The starting design is a nanobody that lies against a helix of a bacterial SirA family protein and runs its CDR3 loop along a neighboring strand. All structures and binding effects here are model predictions, not experimental findings.

Target: MSKPKIIGPEQSWGARLERKWRSIPVARASAPRKVIDARGTFCPGPLMELIAAMKIAEVGDEIEVLSSDRGSASDIPEWIRKVGHELMSTSEQEGVWHVVVRKAK

Starting nanobody, numbered sequentially rather than by an antibody scheme: QVQLQESGGGLVAAGGSLRLSCAASGNTSNVAIMGWYRQAPGKERELVASIVDDEFASYADSVKGRFTISRDNAKNTVYLAMASLKPEDTAVYYCAAREVKWSGGYYYGNGGFDYWGQGTQVTVSS

Backbone model:
Amino acid sequence: MSKPKIIGPEQSWGARLERKWRSIPVARASAPRKVIDARGTFCPGPLMELIAAMKIAEVGDEIEVLSSDRGSASDIPEWIRKVGHELMSTSEQEGVWHVVVRKAK
Amino acid sequence: QVQLQESGGGLVAAGGSLRLSCAASGNTSNVAIMGWYRQAPGKERELVASIVDDEFASYADSVKGRFTISRDNAKNTVYLAMASLKPEDTAVYYCAAREVKWSGGYYYGNGGFDYWGQGTQVTVSS
């Protein structure tokens, strides 16, 4: 098959993927870290996803938030400090902000 | 399944106020995010306000300072208090709700909503 190989039936479901945030692979959760993939949303969307997920996380869980909006690099740390969770790191790679937090309580 | 029932819509003069309610029923234990969308004639549906739990809310720029979203978790009800209403606020307002759960340590946070109400009309006369 020529123009872009629709790769079999399982590859047909792939054409349903949103391309702008699915082109950057997300490492699977390894070493107990949980991942919230909030790429493609805008501030404060990624923070709201984190707050929601925190309700069902356990104390001690490390959670990595993936965001394509630079505002997440400030609003997530600000919320973490306000509530009393732990900010582990903030970094950016290829337009994706990686904010890692630990649920303290 | 979650069902959403809006109420409180109606006709109001510009500068007036209105309060919308949305009651959620069914299996609501995992509903963490609720919100209000609106769709005006000839326009795309837009997010107006959303709230996670009963503590963190977000608003569209067009309604900041005029609208307040709030949530009563005990009643599984979300409210939208609308003040200083303008003719451009005329729209059908939809309540929406989102369930949250981890799947193998992963959570896809695309900002979408799982459940929708049927809508309530708000008409602001000039």
């Amino acid at each position: 098959m020529s123009k872009p190989k629709i790769i079999g039936p399982e590859q047909s479901w792939g054409a349903r993927l949103e391309r702008k945030w699915r082109s950057i692979p997300v490492a699977r959760a390894s070493a107990p870290r949980k991942v919230i993939d909030a790429r493609g949303t805008f501030c404060p969307g990624p923070l709201m996803e984190l707050i929601a997920a925190m309700k069902i996380a356990e104390v001690g869980d490390e959670i990595e938030v993936l965001s394509s909006d630079r505002g997440s690099a400030s609003d997530i740390p600000e919320w973490i400090r306000k509530v009393g969770h732990e900010l582990m790191s903030t970094s950016e790679q290829e337009g994706v902000w990686h904010v890692v937090v630990r649920k303290a309580k | 399944q979650v069902q959403l029932q809006e109420s409180g819509g109606g006709l109001v003069a510009a500068g007036g106020s209105l309060r919308l309610s949305c009651a959620a029923s069914g299996n609501t234990s995992n509903v963490a995010i609720m919100g209000w969308y609106r769709q005006a004639p000839g326009k795309e549906r837009e997010l107006v306000a959303s709230i996670v739990d009963d503590e963190f809310a977000s608003y569209a720029d067009s309604v900041k300072g005029r609208f307040t979203i709030s949530r009563d978790n005990a009643k599984n009800t979300v409210y939208l208090a609308m003040a200083s209403l303008k003719p451009e606020d005329t729209a059908v307002y939809y309540c929406a709700a989102r369930e949250v759960k981890w799947s193998g340590g992963y959570y896809y946070g695309n900002g979408g909503f799982d459940y929708w109400g049927q809508g309530t009309q708000v008409t602001v006369s000039s």

The binder's CDR1 and CDR2 cover the helix around target Met48, Ile51 and Ala52, while CDR3 forms backbone hydrogen bonds with target Val35 and Asp37. Salt bridges join binder Asp53 to target Lys55 and binder Arg98 to target Glu49.

What does W102L/Y107R do in the first round? Binder Trp102 lies against target Lys34, Ile36, Ala53, Ile56 and Ile63. Binder Tyr107 touches target Ile36 and Ala53 and hydrogen-bonds to Val35, Asp37 and Glu49.

Prediction: The modelled interface deteriorates sharply. Leu102 loses target Ile36 and Ile63, and Arg107 only grazes the strand. Both replacements remove rings from a largely nonpolar surface, so either could be responsible.

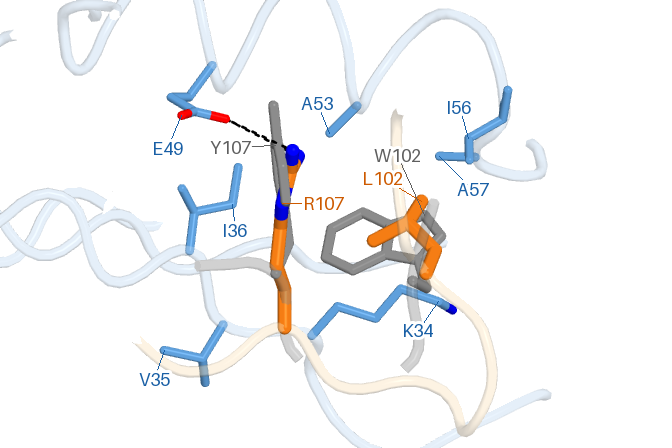
W102L/Y107R near target Ile36, Glu49 and Ile56, with old side chains gray, new ones orange and target residues blue. Dashes in these pictures mark polar contacts in a single prediction; the text counts only contacts that most of the models share.

How does S103D/Y107W fare? Binder Ser103 has no steady partner, while Tyr107 spans the target's strand and helix.

Prediction: The modelled interface improves, making this the best design so far. Trp107 keeps the hydrogen bonds and now reaches target Ala52 and Ile56, as binder Ala32 and Val100 loosen their hold. Asp103 finds no lasting contact. The larger ring plausibly fills the space better, though the replacements are not tested separately.

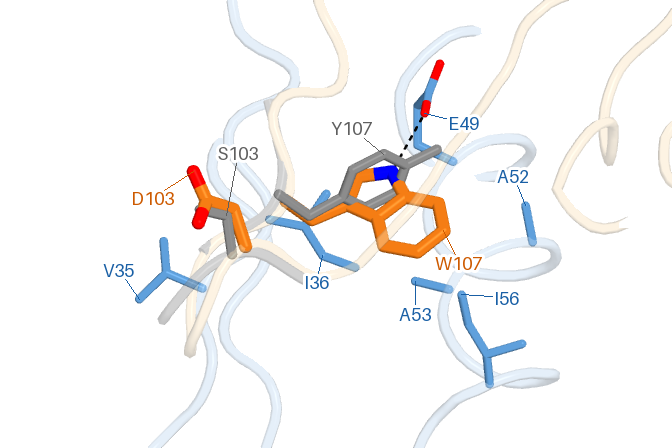
S103D/Y107W with target Ile36, Glu49, Ala52 and Ile56.

What about G105T/Y106W? Binder Gly105 shares a backbone hydrogen bond with target Val35, and Tyr106 rests against that same residue.

Prediction: Predicted affinity falls steeply. Both contacts survive and Thr105 adds target Lys34, but the binder moves and its Asn110 loses a hydrogen bond to target Arg39. The contacts hardly explain so large a drop.

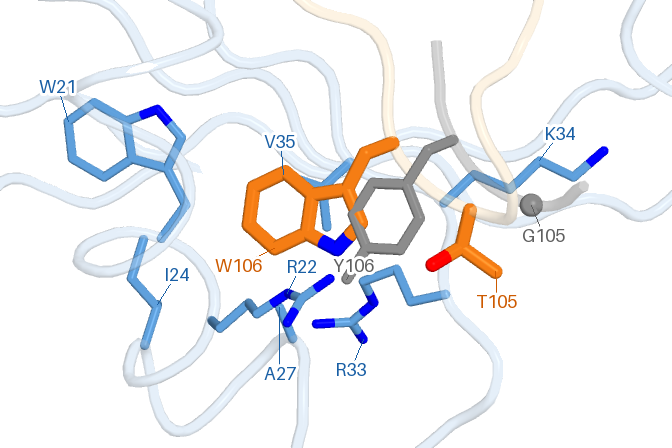
G105T/Y106W near target Lys34 and Val35, with the old binder overlaid on the new pose.

Binder Tyr108 only brushes target Asp37. What follows from Y108D?

Prediction: This variant is predicted to bind better and becomes the best design so far. In an adjusted pose, Asp108 forms a salt bridge with target Arg22, and the backbone of binder Gly111 bonds to target Glu49. Trading an underused ring for a charge pair probably helps.

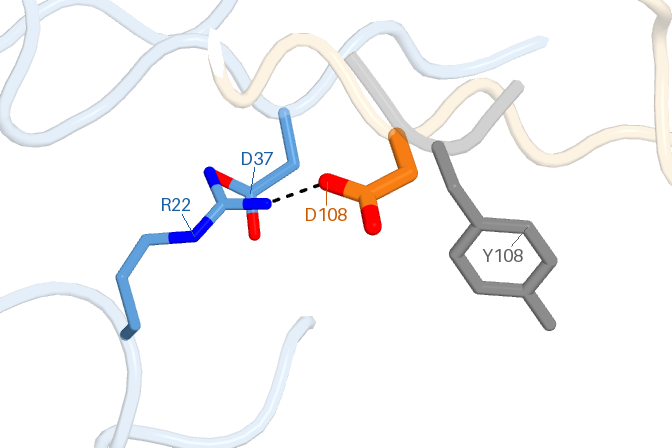
Y108D with target Arg22 and Asp37, the old binder overlaid on the new pose.

Binder Gly104 makes only glancing contact with target Lys34. What does G104P bring?

Prediction: It is far inferior by the score. Pro104 has no steady partner, and binder Trp102 loses a hydrogen bond to the backbone of target Ala53. Proline restricts backbone angles and may distort the loop.

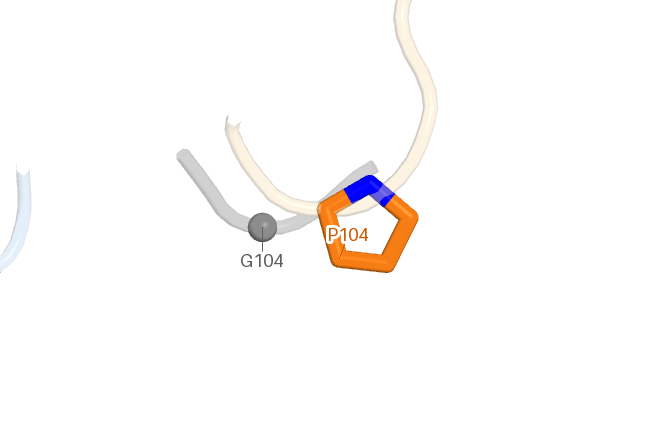
G104P, with no target residue close enough to be drawn.

And D103G, where binder Asp103 just skims target Arg28?

Prediction: Predicted affinity drops a long way. Gly103 forms a backbone hydrogen bond with target Val35, but in a different binding pose. Glycine may leave the loop too flexible, which would explain why a position with so little contact matters.

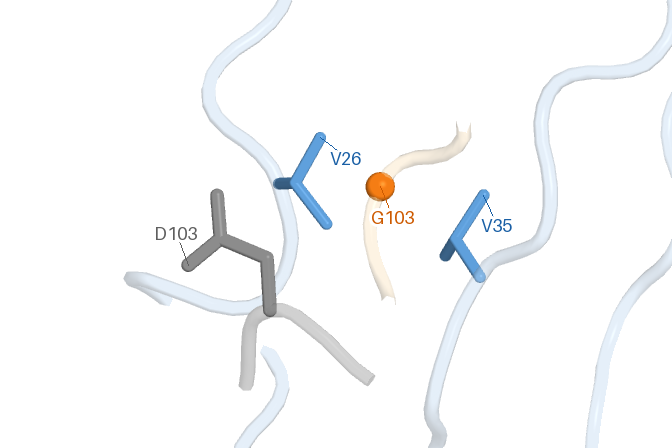
D103G near target Val26 and Val35, the old binder overlaid on the new pose.

What comes of D53N/W102F? Binder Asp53 pairs with target Lys55, and Trp102 fills the patch around target Ile36, Ile56 and Ile63.

Prediction: The modelled interface deteriorates. Asn53 cannot form the salt bridge, and Phe102 keeps target Lys34, Ile36 and Ala53 but loses Ile56, Ala57, Ile63 and the hydrogen bond. Lost charge and shorter reach may both contribute.

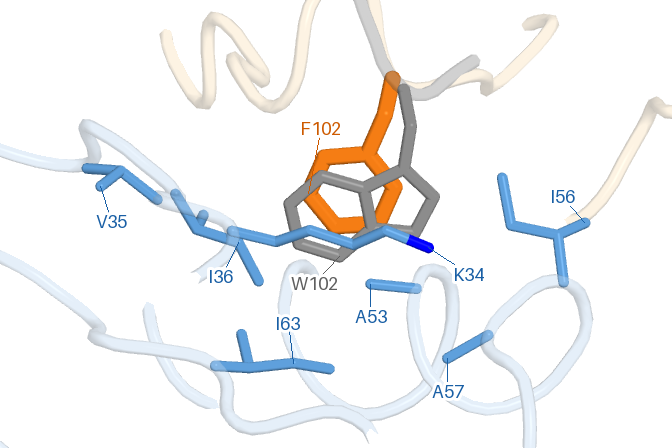
W102F with target Lys34, Ile36, Ala53 and Ile56.

How does the complex respond to W102Y/W107S? Both binder tryptophans touch target Ile36, Ala53 and Ile56, and both make hydrogen bonds.

Prediction: The variant is predicted to bind much worse. It cannot be placed reliably on the target, so no new contacts can be read. Shrinking both side chains likely removes too much of the nonpolar core.

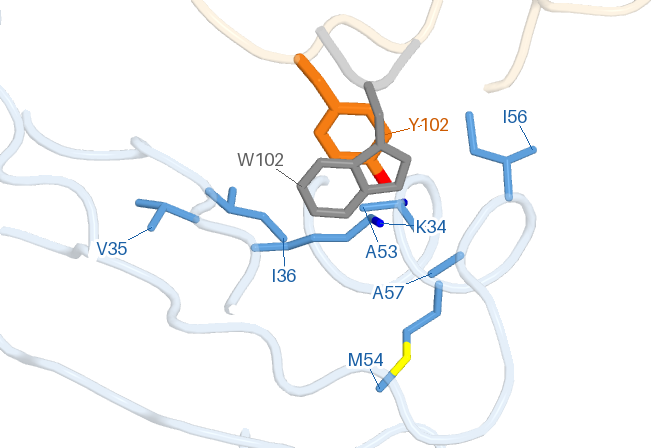
W102Y near target Ile36, Ala53 and Ile56, the variant overlaid on the earlier pose.

Where does D103G/D108F lead? Binder Asp103 lightly touches target Arg28, and Asp108 pairs with target Arg22.

Prediction: The result is much inferior by the score. Gly103 has no lasting contact, and Phe108 leans on target Asp37 with the salt bridge gone. D103G is already costly alone, so the share due to phenylalanine is unclear.

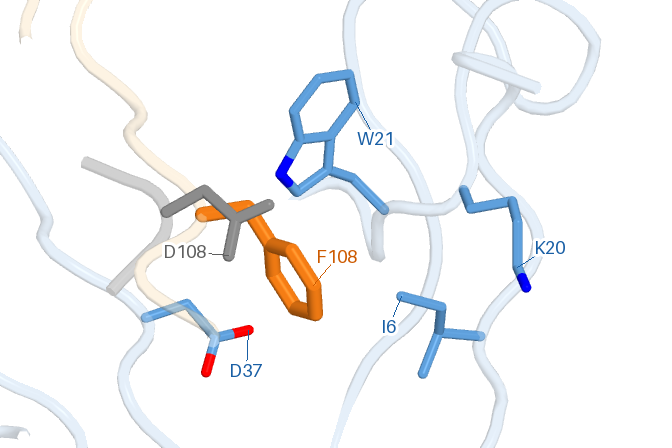
D108F near target Trp21 and Asp37, the old binder overlaid on the new pose.

Binder Glu55 forms a salt bridge with target Lys55. What is the effect of E55D?

Prediction: Predicted affinity is about unchanged, and the replacement is not kept. Asp55 makes the same salt bridge, suggesting that either length of acid can reach the flexible lysine.

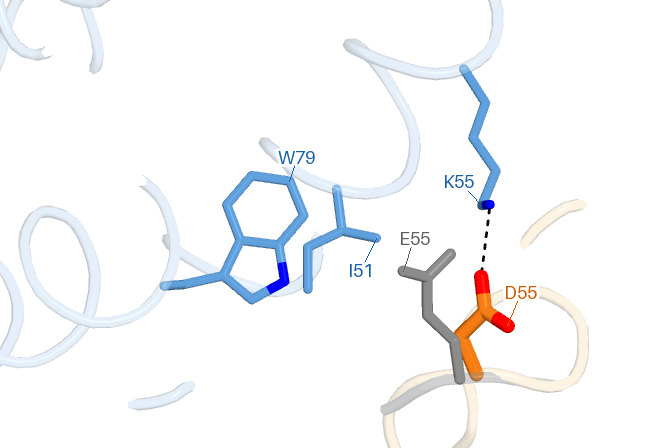
E55D with target Ile51, Lys55 and Trp79.

What happens with A32I/W107R? Binder Ala32 grazes target Ala52, while Trp107 sits between strand and helix and bonds to target Glu49.

Prediction: The modelled interface deteriorates badly, and the binder docks differently. Ile32 meets target Ala52, Lys55 and Ile56, but Arg107 makes only faint contact with Asp37 and Glu49. Losing the ring is the likelier cause, since nearby acids again fail to hold an arginine here.

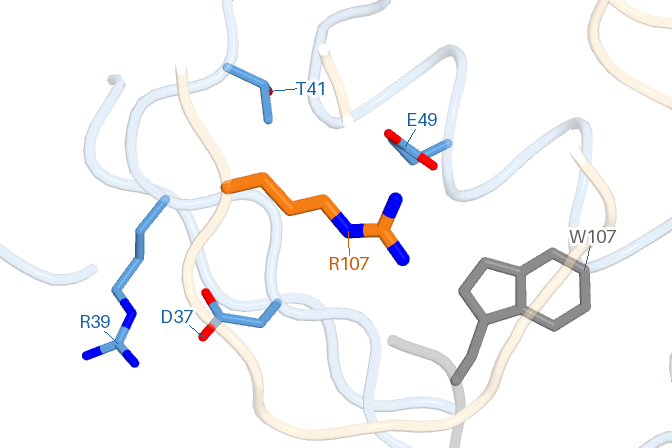
W107R near target Asp37 and Glu49, the old binder overlaid on the new pose.

What about S58R/G109A? Binder Ser58 touches target Pro44, and Gly109 shares a backbone hydrogen bond with target Asp37.

Prediction: Predicted affinity falls. Arg58 touches target Met48 and pairs with Asp75, while Ala109 keeps its bond and adds target Ala38 and Glu49. However, binder Asp108 loses its salt bridge and Gly111 its hydrogen bond. The added bulk may displace the loop.

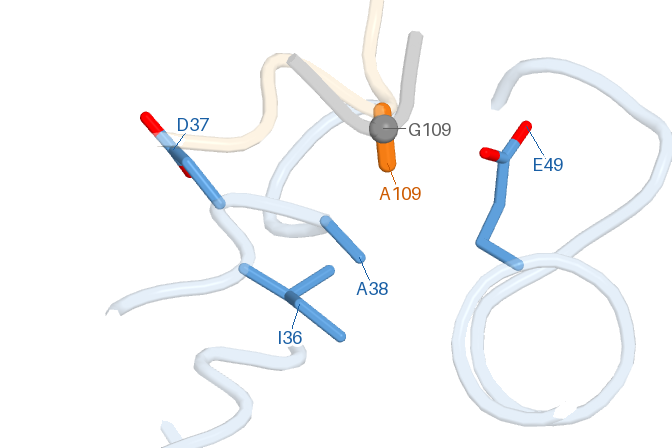
G109A with target Asp37, Ala38 and Glu49.

What does W107Q do alone? Binder Trp107 bonds to target Val35, Asp37 and Glu49 and covers Ile36, Ala52, Ala53 and Ile56.

Prediction: Binding is predicted to be far worse. The nanobody adopts another pose, where Gln107 has no steady partner. Glutamine can donate hydrogen bonds, so the broad ring is probably what it lacks.

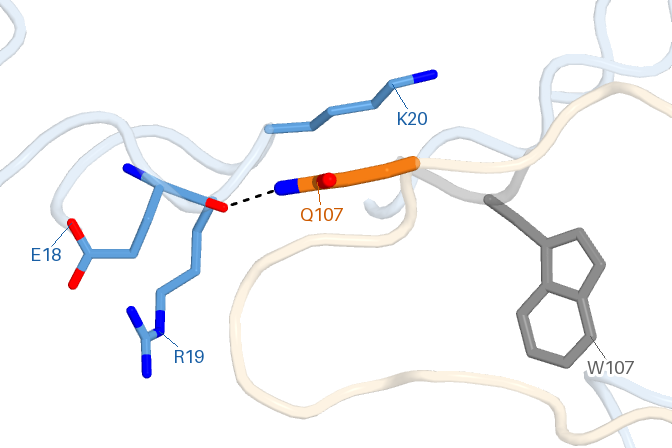
W107Q near target Glu18, Arg19 and Lys20, the old binder overlaid on the new pose.

How does E55D/Y106L compare? Binder Glu55 pairs with target Lys55, and Tyr106 now lies against target Arg28 and Asp37.

Prediction: It is markedly inferior by the score. Leu106 turns to target Trp21 and Val35, and Asp55 loses the salt bridge as the binder moves. Since E55D alone is neutral, suspicion falls on leucine, which may suit tyrosine's polar neighbors poorly.

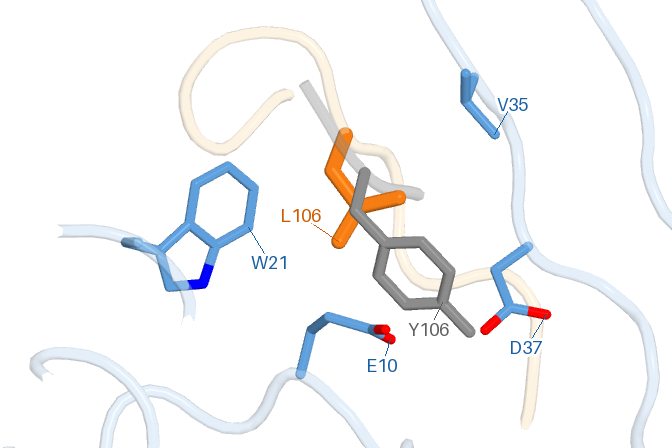
Y106L near target Trp21, Val35 and Asp37, the old binder overlaid on the new pose.

What follows from W102I? Binder Trp102 reaches from target Lys34 and Ile36 to Ile63 and bonds to the Ala53 backbone.

Prediction: Predicted affinity falls heavily. Ile102 retains only target Lys34 and Ile56, and binder Asp108 loses its salt bridge. Being nonpolar is apparently not enough, as isoleucine lacks both the reach and the ring NH.

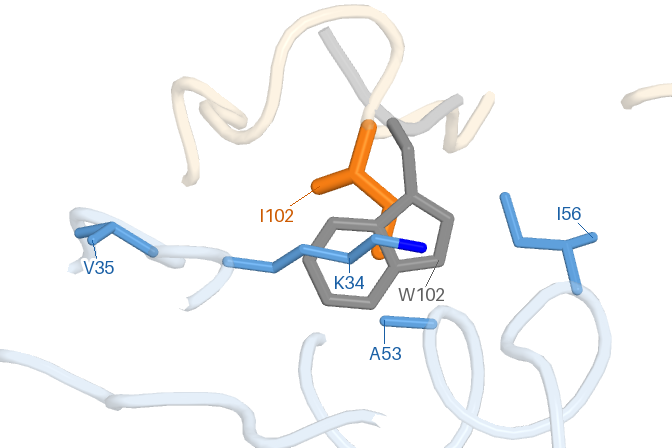
W102I near target Lys34, Ala53 and Ile56, the old binder overlaid on the new pose.

And A32I/E99Q? Binder Ala32 is scarcely in contact with target Ala52, and Glu99 has no steady partner.

Prediction: The modelled interface improves, and this is now the best design so far. Ile32 rests against target Ala52 and Lys55, and binder Trp102 gains a hydrogen bond to the backbone of target Ile56. Gln99 remains unpaired. Fuller coverage of the helix may help, but so might removing a charge.

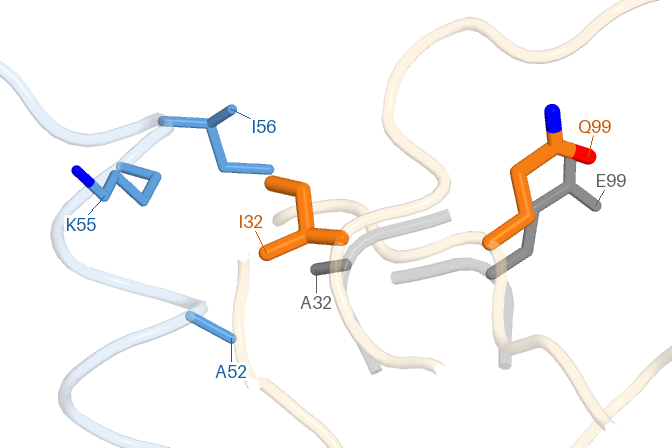
A32I/E99Q with target Ala52, Lys55 and Ile56.

Binder Arg98 forms a salt bridge with target Glu49. What does R98S bring?

Prediction: The design is predicted to bind far worse. Ser98 makes no lasting contact, and the binder shifts. Short and uncharged, serine presumably leaves the target's glutamate without a counter-charge.

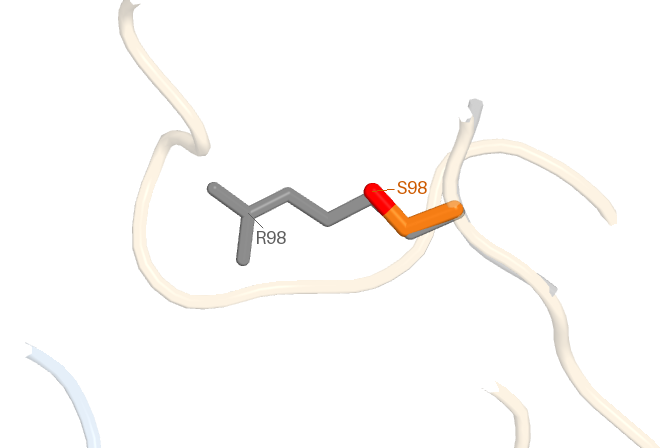
R98S, with the old binder overlaid on the new pose and no target residue close enough to be drawn.

What comes of I33S, given that binder Ile33 sits against target Ala52?

Prediction: By the score, it is inferior. Ser33 only skims that alanine, and binder Gly111 loses its bond to target Glu49, although Asn110 gains one to target Arg39. A small polar group probably covers this nonpolar spot less well.

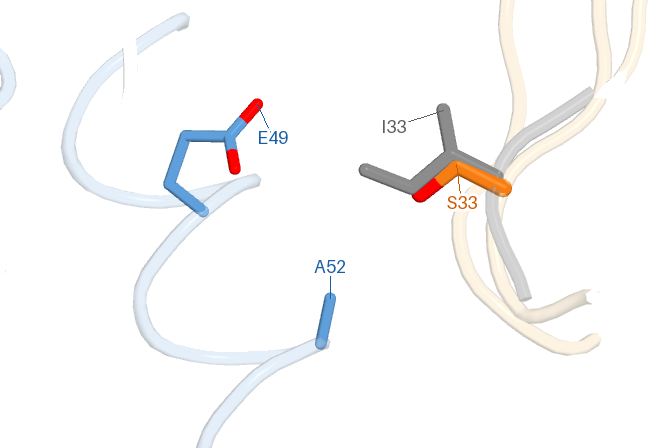
I33S with target Glu49 and Ala52.

What does W102E do? Binder Trp102 covers target Ile36, Ile56 and Ile63 and bonds to the backbone at Ala53 and Ile56.

Prediction: The modelled interface deteriorates greatly. Glu102 merely brushes target Ile56, and new contacts from binder Asn110 do not compensate. A carboxylate is likely ill-suited to this nonpolar patch and cannot donate hydrogen bonds to backbone carbonyls.

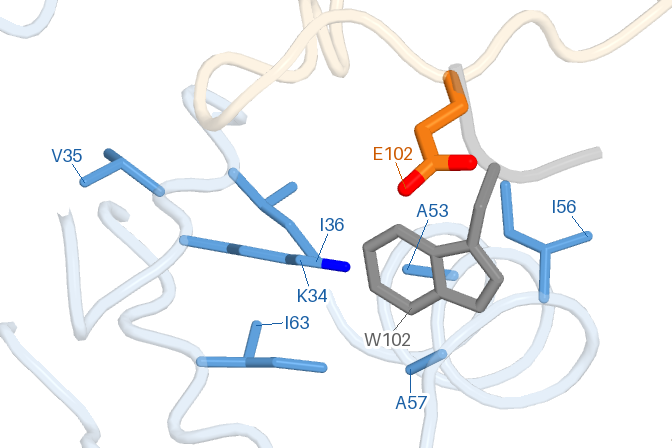
W102E with target Lys34, Ile36, Ile56 and Ile63.

The best design overall carries A32I/E99Q/S103D/Y107W/Y108D. It has a confidently modelled interface and is predicted to bind far better than the start.

Final nanobody: QVQLQESGGGLVAAGGSLRLSCAASGNTSNVIIMGWYRQAPGKERELVASIVDDEFASYADSVKGRFTISRDNAKNTVYLAMASLKPEDTAVYYCAARQVKWDGGYWDGNGGFDYWGQGTQVTVSS

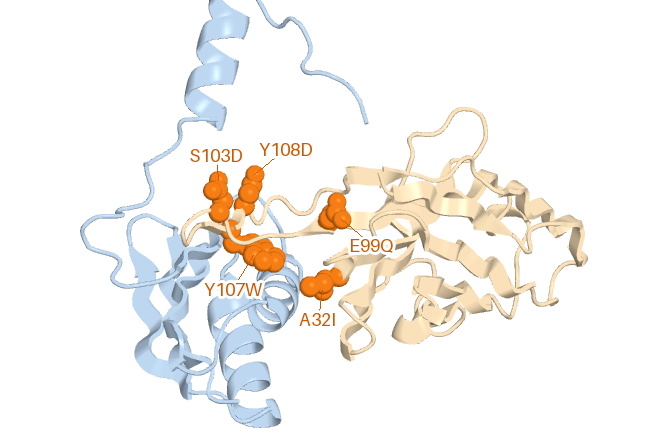
The whole final complex, target pale blue and binder pale orange, with side chains that differ from the start as orange spheres.

What, then, does this target want? The predictions favor tryptophan at binder positions 102 and 107, covering the nonpolar surface around target Ile36, Ala53 and Ile56 while donating hydrogen bonds. They also favor keeping CDR3's backbone bonds to target Val35 and Asp37 through Gly105, Trp107 and Gly109, with tyrosine at 106.

Along the helix, the favored design sets binder Ile32 and Ile33 against target Ala52, with Val52 and Phe56, both untested, over target Met48 and Ile51. Opposite charges complete the fit: binder Arg98 meets target Glu49, and acids at binder 53 and 55 meet target Lys55. Aspartate is preferred at binder 108, though its salt bridge to target Arg22 is not among the final design's steady contacts.

The predictions argue against smaller or charged side chains at binder 102 and 107, serine at 33 or 98, glycine at 103 and proline at 104. Extra bulk at 105 or 109 also looks risky, though it is tested only alongside other replacements.